# Mutating a Minibinder Against a ParE-like Toxin

## The starting design

The starting design was a 92-residue helical minibinder modelled against the ParE-like toxin of a type II ParDE toxin-antitoxin system from Halanaerobium congolense.

Target sequence: MKLKFHPEVKNDIDNLDGSVKPRLKSTLNKIKRSPELGKPLGNKSGIDLSGCLKIYFYRKKYRVVYQIMNEKEVMVWSVV

Starting binder sequence: QEELEDEDGLTRDEFVAGVFVLIVRKFDAALKITGSKKKALKRIKGFVKNIFSKVKKSKYYSGNKSIAEELKKKLRRSLNLDDDDEWFLEGL

Backbone model:
Amino acid sequence: MKLKFHPEVKNDIDNLDGSVKPRLKSTLNKIKRSPELGKPLGNKSGIDLSGCLKIYFYRKKYRVVYQIMNEKEVMVWSVV
Amino acid sequence: QEELEDEDGLTRDEFVAGVFVLIVRKFDAALKITGSKKKALKRIKGFVKNIFSKVKKSKYYSGNKSIAEELKKKLRRSLNLDDDDEWFLEGL
Repeated sequence: MKLKFHPEVKNDIDNLDGSVKPRLKSTLNKIKRSPELGKPLGNKSGIDLSGCLKIYFYRKKYRVVYQIMNEKEVMVWSVV
Repeated sequence: QEELEDEDGLTRDEFVAGVFVLIVRKFDAALKITGSKKKALKRIKGFVKNIFSKVKKSKYYSGNKSIAEELKKKLRRSLNLDDDDEWFLEGL
């Protein structure tokens, strides 16, 4: 799978401490290999957000929010 | 206490991200069908209005500082909204 990064996520990544970035890189590689392993955001406030997935990293302090766009591409939307 | 918020599923930022994605994908589909930004915006306005109504009723909404305004800013950038498109955001 090819990872694409939405422009809104750039500041998220740039603001991470240097100690977190290796774990983010590892997590992004996991998403690239096995994007189906993420947890759906689910249904909140009557809005179905299950098209987006999340994977926690760094002792569950952070997560990557992403979406499988097609059979070849994953869009990374947020790191929070 | 950040760990407890993570365990309970959605934080405010995750919710905003998810809602933004939903609207952008709806717009992209409408743009593909209509071939025109203005027609696409017209086509999805009802859907977007309904979504913002639910956002304003969510636990994430705070009266003085709203995720609705954050979403509008994101949408202006991502949908390339210009001055002629501001009607789309009216009432949201």

All structures and binding effects described here came from computation rather than measurement.

The binder's first helix lay across the target's strands and an adjoining loop. Its Glu14 paired with target Lys54 and Arg63, Phe15 rested against the loop around target Ile47, and Phe20 and Val21 met target Trp77. The second helix also touched target Ile47, while Lys74 and Arg77 in the fourth formed salt bridges with target Glu8. Each candidate was made by mutating the current lead, initially this design.

## Phe20Tyr, Arg25Tyr and Ile51Leu

These mutations were predicted to make the binder looser than the starting design. Tyr20 hydrogen-bonded to target His6 and touched Glu8, but left Trp77. Tyr25 only grazed target Met69, where arginine had rested on Gln67, and Leu51 still met target Ile47. The new hydrogen bond may not have repaid the lost aromatic packing.

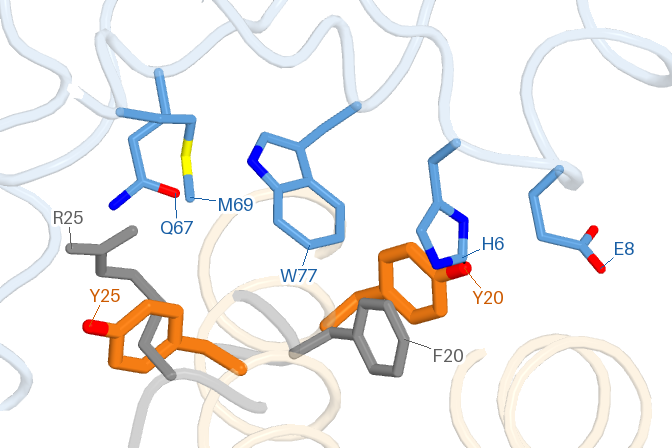
Phe20Tyr and Arg25Tyr near target His6, Glu8, Gln67, Met69 and Trp77, with old side chains gray, new ones orange and target residues blue. Only one of the repeated predictions is pictured each time, with dashes for its possible hydrogen bonds; the text counts only contacts that most of the models share.

## Leu10Trp, Val21Leu and Ser78Thr

With these mutations in place, the binder was predicted to underperform the current lead, and it could not be placed reliably. Leu10 had fitted against target Leu41 and Lys44, Val21 against Cys52 and Trp77, and Ser78 had brushed His6. Every replacement added bulk, so crowding was a plausible cause.

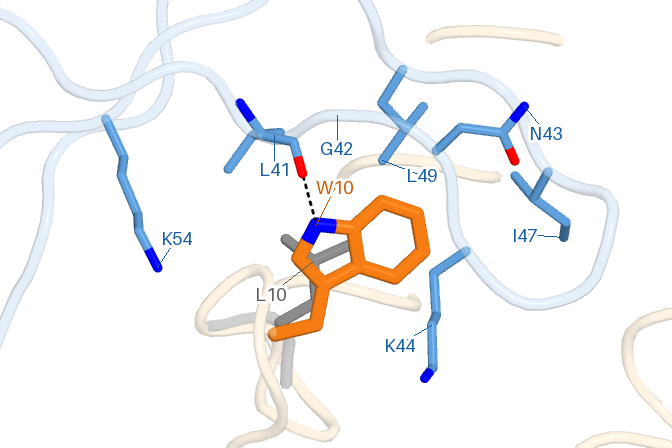
Leu10Trp beside target Leu41, Lys44, Ile47 and Leu49.

## Glu7Gln, Gly9Glu and Lys74Gly

This candidate's predicted affinity sank below the current lead's, and its binding position was uncertain. Glu7 had no lasting partner, but Gly9 had made a backbone hydrogen bond to target Lys54, and Lys74 a salt bridge to target Glu8. Glycine at 74 could not pair with that acid and might also have weakened its helix.

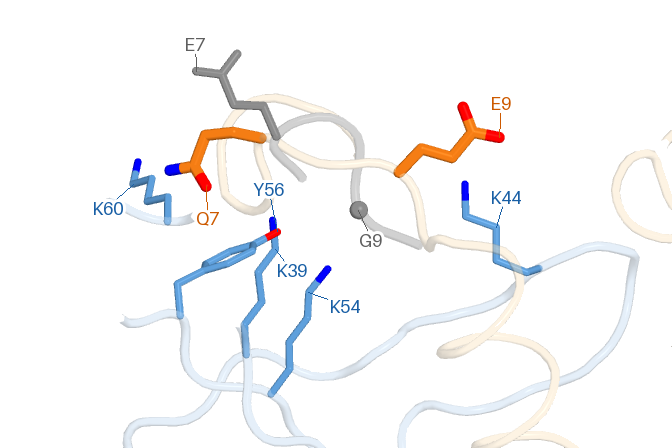
Glu7Gln and Gly9Glu, overlaid on the earlier design's pose, near target Lys39, Lys44, Lys54 and Tyr56.

## Phe20Gln, Arg25Asn and Lys54Tyr

Benchmarked against the current lead, this candidate ranked lower for predicted binding and yielded no dependable complex. The original residues had engaged target His6 and Trp77, Gln67, and Gly46 and Ile47, respectively. Losing the Phe20 ring may have mattered, although the three effects could not be separated.

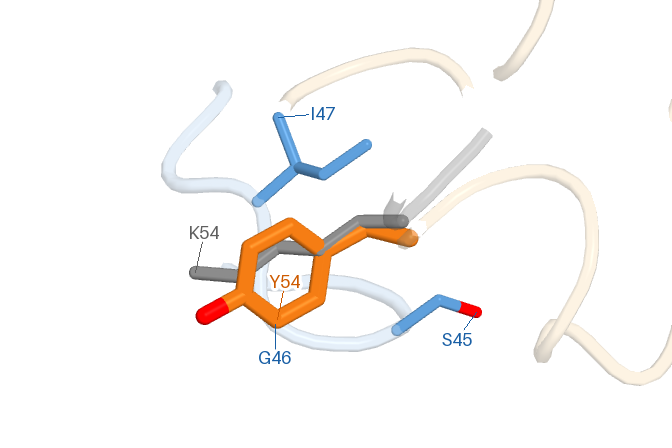
Binder Lys54Tyr beside target Ser45, Gly46 and Ile47.

## Asp13Glu, Glu14Asp and Lys74Leu

This combination was expected to give a worse binder, whose placement remained unresolved. Asp13 had touched target Val80, Glu14 had paired with target Lys54 and Arg63, and Lys74 with target Glu8. Changing the reach of both acids while removing a positive charge may have disturbed too much at once.

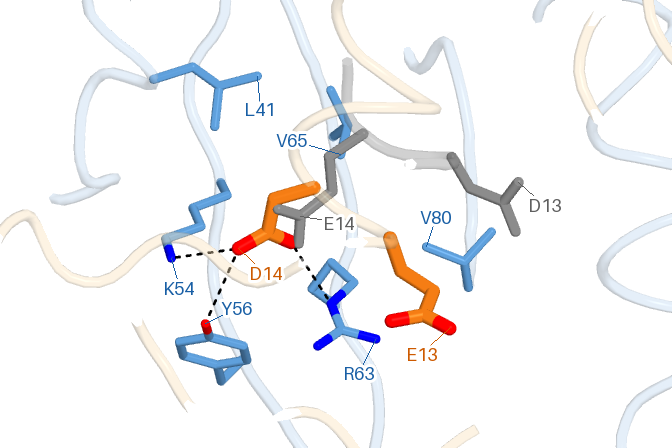
Glu14Asp and Asp13Glu near target Lys54, Arg63 and Val80.

## Glu14Gln, Leu22Ile, Arg25Lys and Ile51Val

The predicted effect of these mutations was weaker binding, and no trustworthy arrangement emerged. Three were conservative, at positions near target Ile47 or Gln67. Glu14Gln, however, removed the charge that had paired with target Lys54 and Arg63, making it a reasonable but unproven suspect.

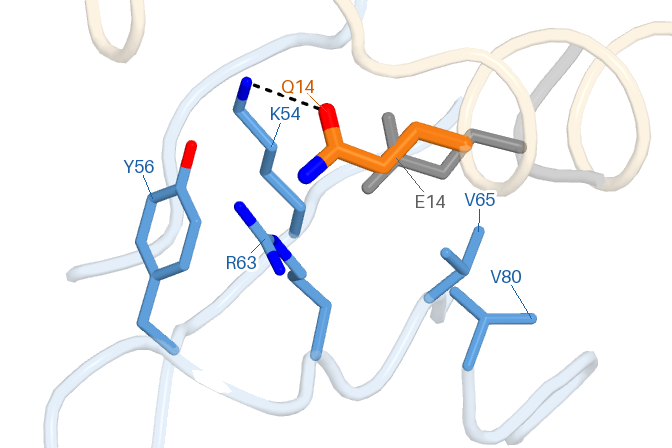
Glu14Gln near target Lys54, Tyr56 and Arg63.

## Val21Ala and Lys54Asn

This pair was predicted to make the binder tighter, and the candidate became the current lead. Ala21 kept target Trp77 but released Cys52. Asn54 stayed against target Ile47 without lysine's hydrogen bond to the Gly46 backbone. Binder Ala17 now reached target Val65, suggesting that smaller side chains let the first helix settle closer.

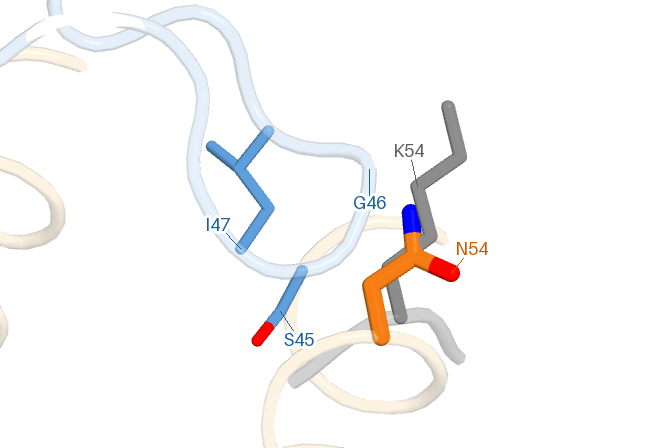
Binder Lys54Asn beside target Ser45, Gly46 and Ile47.

## Thr11Gln, Val24Tyr, Ile51Met and Lys74Arg

With these mutations, the binder was expected to underperform the current lead. Tyr24 added target His6 to the existing Trp77 contact, Met51 retained Ile47, and Gln11 remained marginal at Arg63. Binder Val19 gained target Ile47, while Phe15 lost Ser45. Arg74 lost lysine's salt bridge to target Glu8, which may have outweighed the added packing.

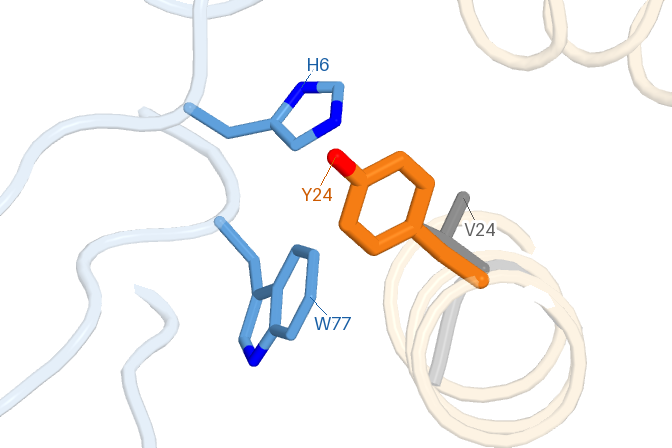
Val24Tyr against target His6 and Trp77.

## Ser58Asn

The Ser58Asn candidate's modelled affinity stayed about level with the current lead's, and it was not retained. Asparagine hydrogen-bonded to target Ser45, which serine had only skimmed. Binder Tyr61 also gained target Lys44, and Ser78 bonded to target His6. Such polar bonds may merely replace bonds to water.

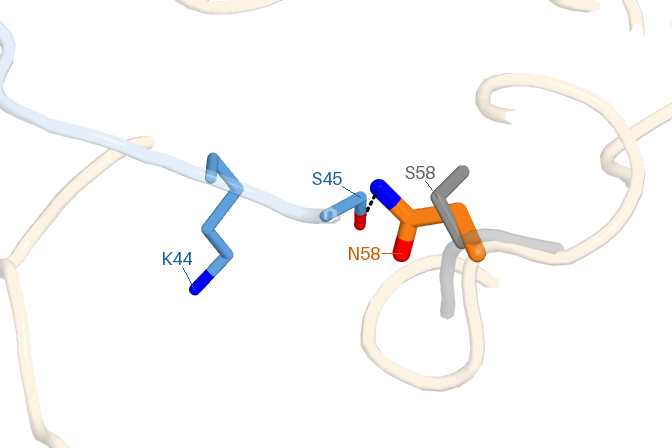
Ser58Asn beside target Lys44 and Ser45.

## Leu10Val, Phe15Leu and Tyr60Met

Against the current lead, this candidate ranked lower for computed binding. Val10 lost target Leu41 and Lys44, and Met60 also lost Lys44. Leu15 scarcely reached the target loop where phenylalanine had contacted Lys44, Ser45, Ile47 and Leu49. Although binder Glu14 gained target Leu41, this loop apparently needed fuller hydrophobic cover.

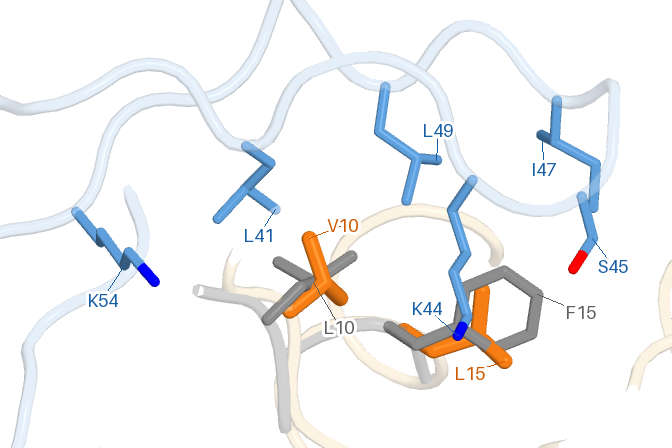
Phe15Leu and Leu10Val near target Leu41, Lys44, Ile47 and Leu49.

## Glu14Asp

Alone, Glu14Asp was predicted to produce a worse binder. Aspartate kept the salt bridges to target Lys54 and Arg63 but no longer lay against Lys54, and binder Thr11 gained a hydrogen bond to target Arg63. These modest shifts did not clearly explain the decline.

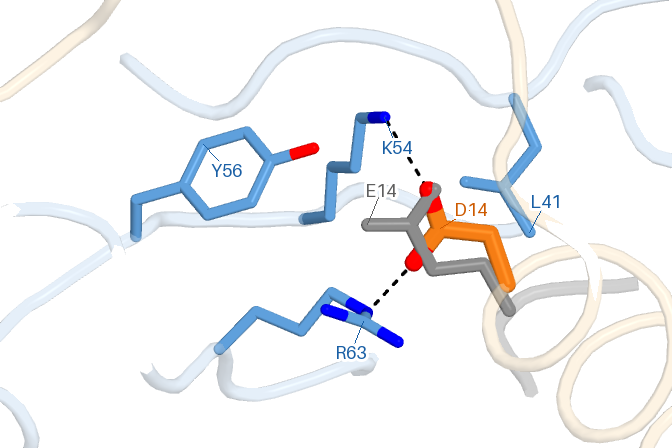
Glu14Asp with target Leu41, Lys54, Tyr56 and Arg63.

## Leu10Tyr, Arg25Val, Val55Ile and Arg77His

The computed effect here was that binding weakened. Tyr10 preserved contact with target Leu41 and Lys44, Ile55 met Ile47 more fully, and binder Val19 and Ser58 gained target Leu49 and Ser45. However, Val25 kept only target Trp77, losing Met69 and a hydrogen bond to Gln67, while His77 lost the salt bridge to target Glu8. The polar losses may have dominated.

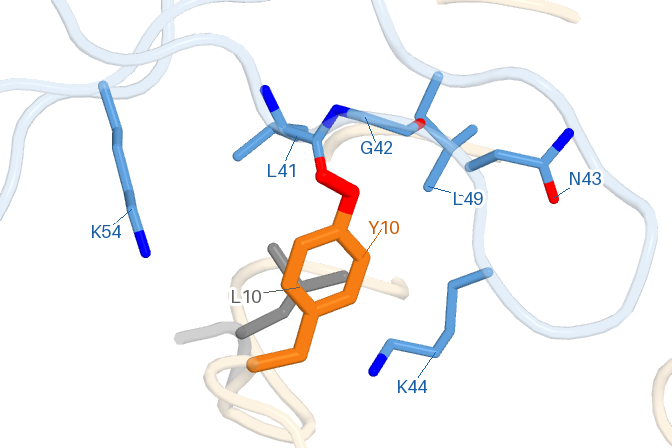
Leu10Tyr beside target Leu41, Lys44 and Leu49.

## Ala21Val, Asn54Lys and Lys59Ile

These mutations were expected to make the binder looser than the current lead. The two reversions restored contact with target Cys52 and the hydrogen bond to Gly46, while binder Arg25 lost target Met69. Ile59 replaced a repulsion from target Lys44 with packing. The result was consistent with a preference for Ala21 and Asn54, though Ile59 confounded the comparison.

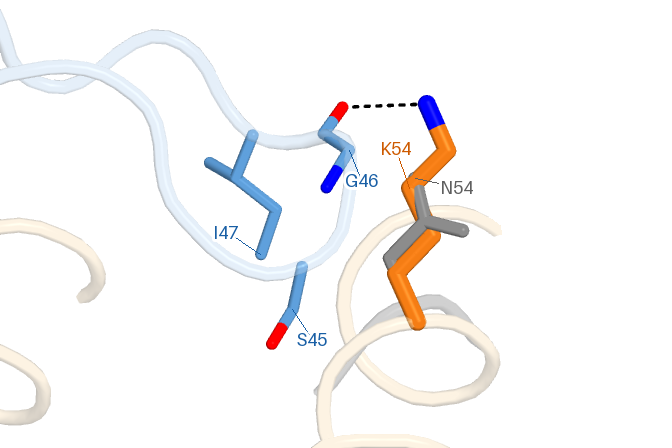
Binder Asn54Lys beside target Ser45, Gly46 and Ile47.

## Gly9Ser

With Gly9Ser in place, the binder was predicted to match the current lead, which was kept. Both residues hydrogen-bonded to target Lys54 through the backbone, so a small side chain apparently made little difference.

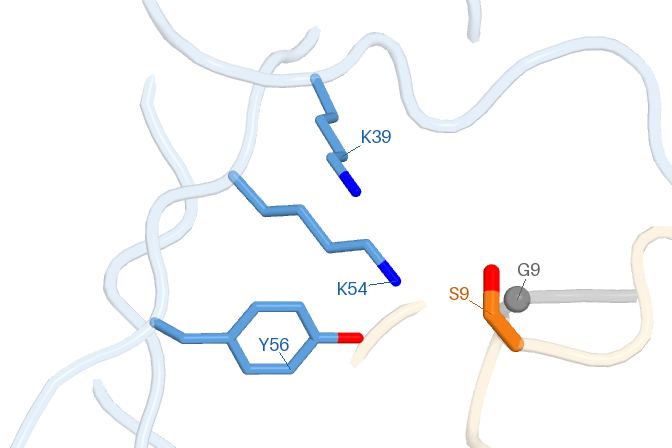
Gly9Ser near target Lys39, Lys54 and Tyr56.

## Arg25Asn

The Arg25Asn candidate's predicted affinity rose, and it became the current lead. Asparagine kept the hydrogen bond to target Gln67 while giving up arginine's packing against Gln67, Met69 and Trp77. Binder Ser78 gained a bond to target His6. A short amide may have made the Gln67 bond at less cost in flexibility; its earlier appearance with Gln20 and Tyr54 had revealed no such benefit.

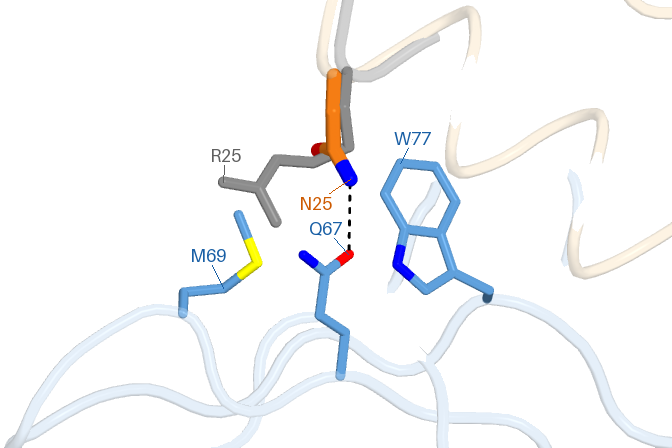
Arg25Asn with target Gln67, Met69 and Trp77.

## Glu2Arg, Asp6Gln and Ala21Leu

Compared with the current lead, this candidate ranked far lower for predicted binding and had no credible docked position. Glu2 and Asp6 had lacked stable partners, whereas Ala21 had sat against target Trp77. Both candidates carrying Leu21 had proved hard to place, suggesting limited room, although reduced negative charge could also have contributed here.

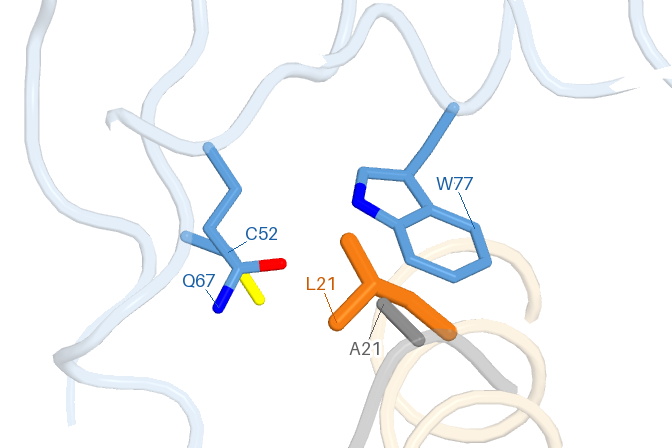
Ala21Leu near target Cys52, Gln67 and Trp77.

## Asp13Ser, Glu14Asp and Val48Ala

This combination was predicted to give a better binder and became the current lead. Ser13 still touched target Val80, Asp14 kept both salt bridges and added target Leu41, and position 48 remained outside the interface. Binder Glu5 gained target Tyr56, Glu7 paired with target Lys44, and Lys74 lay closer against target Glu8. Since Glu14Asp alone had been unfavorable, its effect apparently depended on the surrounding sequence.

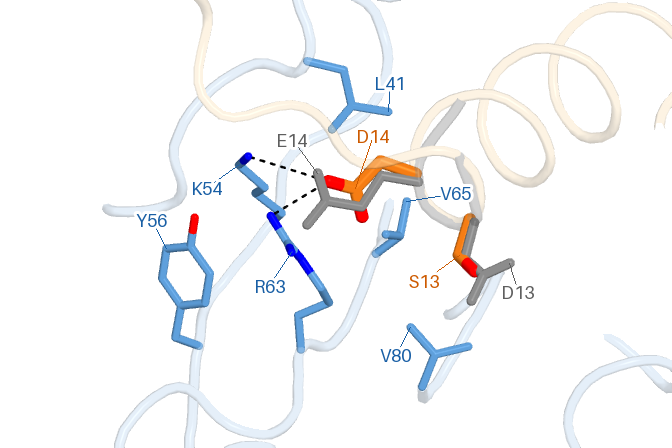
Glu14Asp and Asp13Ser near target Leu41, Lys54, Arg63 and Val80.

## Glu5Gln, Asp8Ala, Lys59Arg and Arg77Val

The predicted effect of these mutations was much weaker binding. Gln5 lost target Tyr56 and the salt bridge to Arg63. Ala8 could not pair with target Lys44, and binder Asp6 and Glu7 lost their bridges to it too, while Arg59 still faced its like charge. Val77 abandoned target Glu8. Charge pairing thus disappeared in separate regions, plausibly explaining the large drop.

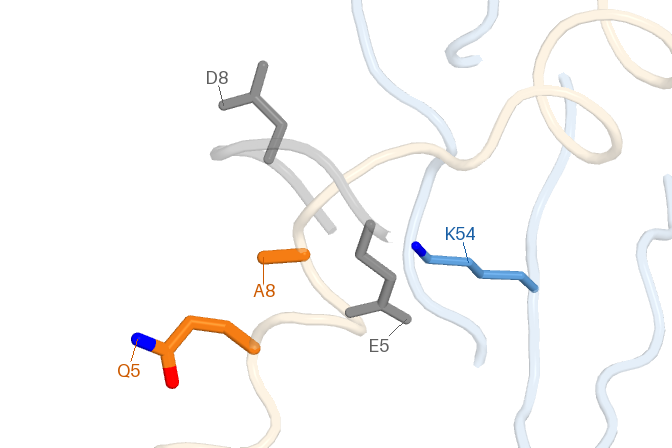
Glu5Gln and Asp8Ala near target Lys54, with the old binder overlaid on the new pose.

## Glu2Asn, Gly18Ala, Tyr60Phe and Ala68Val

These mutations were expected to make the binder tighter, and they were carried forward. Ala18 settled against target Leu49 and Cys52, which glycine had hardly reached. Phe60 eased away from target Lys44, and positions 2 and 68 made no lasting contact. Binder Lys59 no longer crowded target Lys44, although Asp14 lost its bridge to target Lys54 and Phe15 lost target Ser45. Alanine's filling of a gap and its helix preference offered an explanation, but it was not tested alone.

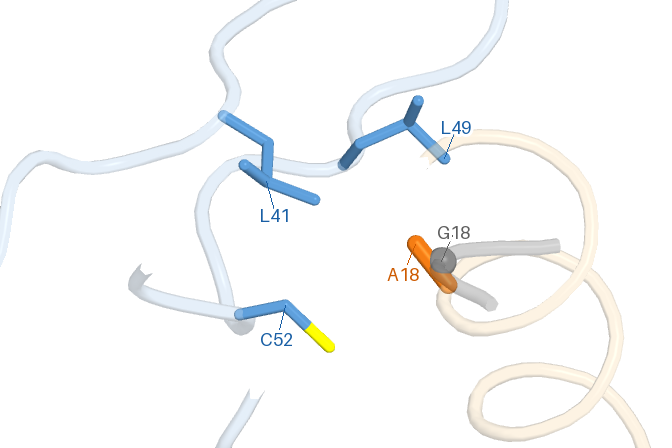
Gly18Ala against target Leu41, Leu49 and Cys52.

## The resulting design

The last candidate was the best overall, with a confidently modelled interface and far better predicted binding than the start. It carried Glu2Asn, Asp13Ser, Glu14Asp, Gly18Ala, Val21Ala, Arg25Asn, Val48Ala, Lys54Asn, Tyr60Phe and Ala68Val.

Final binder sequence: QNELEDEDGLTRSDFVAAVFALIVNKFDAALKITGSKKKALKRIKGFAKNIFSNVKKSKFYSGNKSIVEELKKKLRRSLNLDDDDEWFLEGL

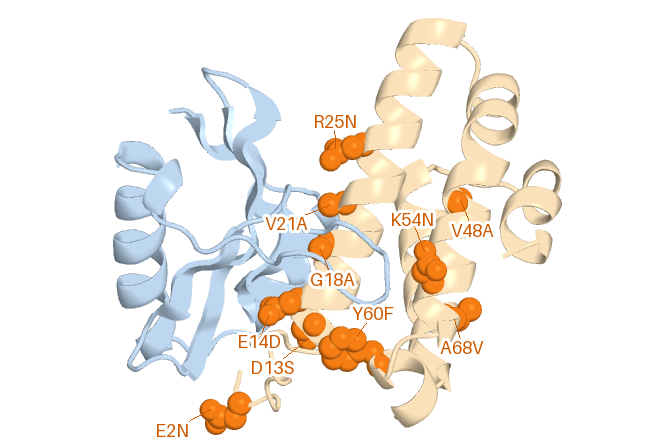
The final complex, with the target pale blue, the binder pale orange and side chains that differ from the start as orange spheres.

## What the target asks of a binder

The predictions favored a closely fitted hydrophobic center. Binder Leu10, Phe15 and Ile51 covered the target loop bearing Leu41, Lys44, Ile47 and Leu49, while Phe20 and Val24 met target Trp77. Small residues suited the tight spaces, with Ala18 against target Leu49 and Cys52 and Ala21 against target Trp77. Asparagine was favored at 25, bonding to target Gln67, and accompanied a predicted gain at 54.

Around this center, the predictions favored complementary charge: acids at binder positions 5 and 14 for target Arg63, acids at 6 to 8 for target Lys44, and Lys74 and Arg77 for target Glu8. They argued against removing these charges, enlarging position 21, or reducing hydrophobic cover at 10, 15 and 20, although that evidence came from combined mutations. Extra contacts alone did not reliably improve predicted binding.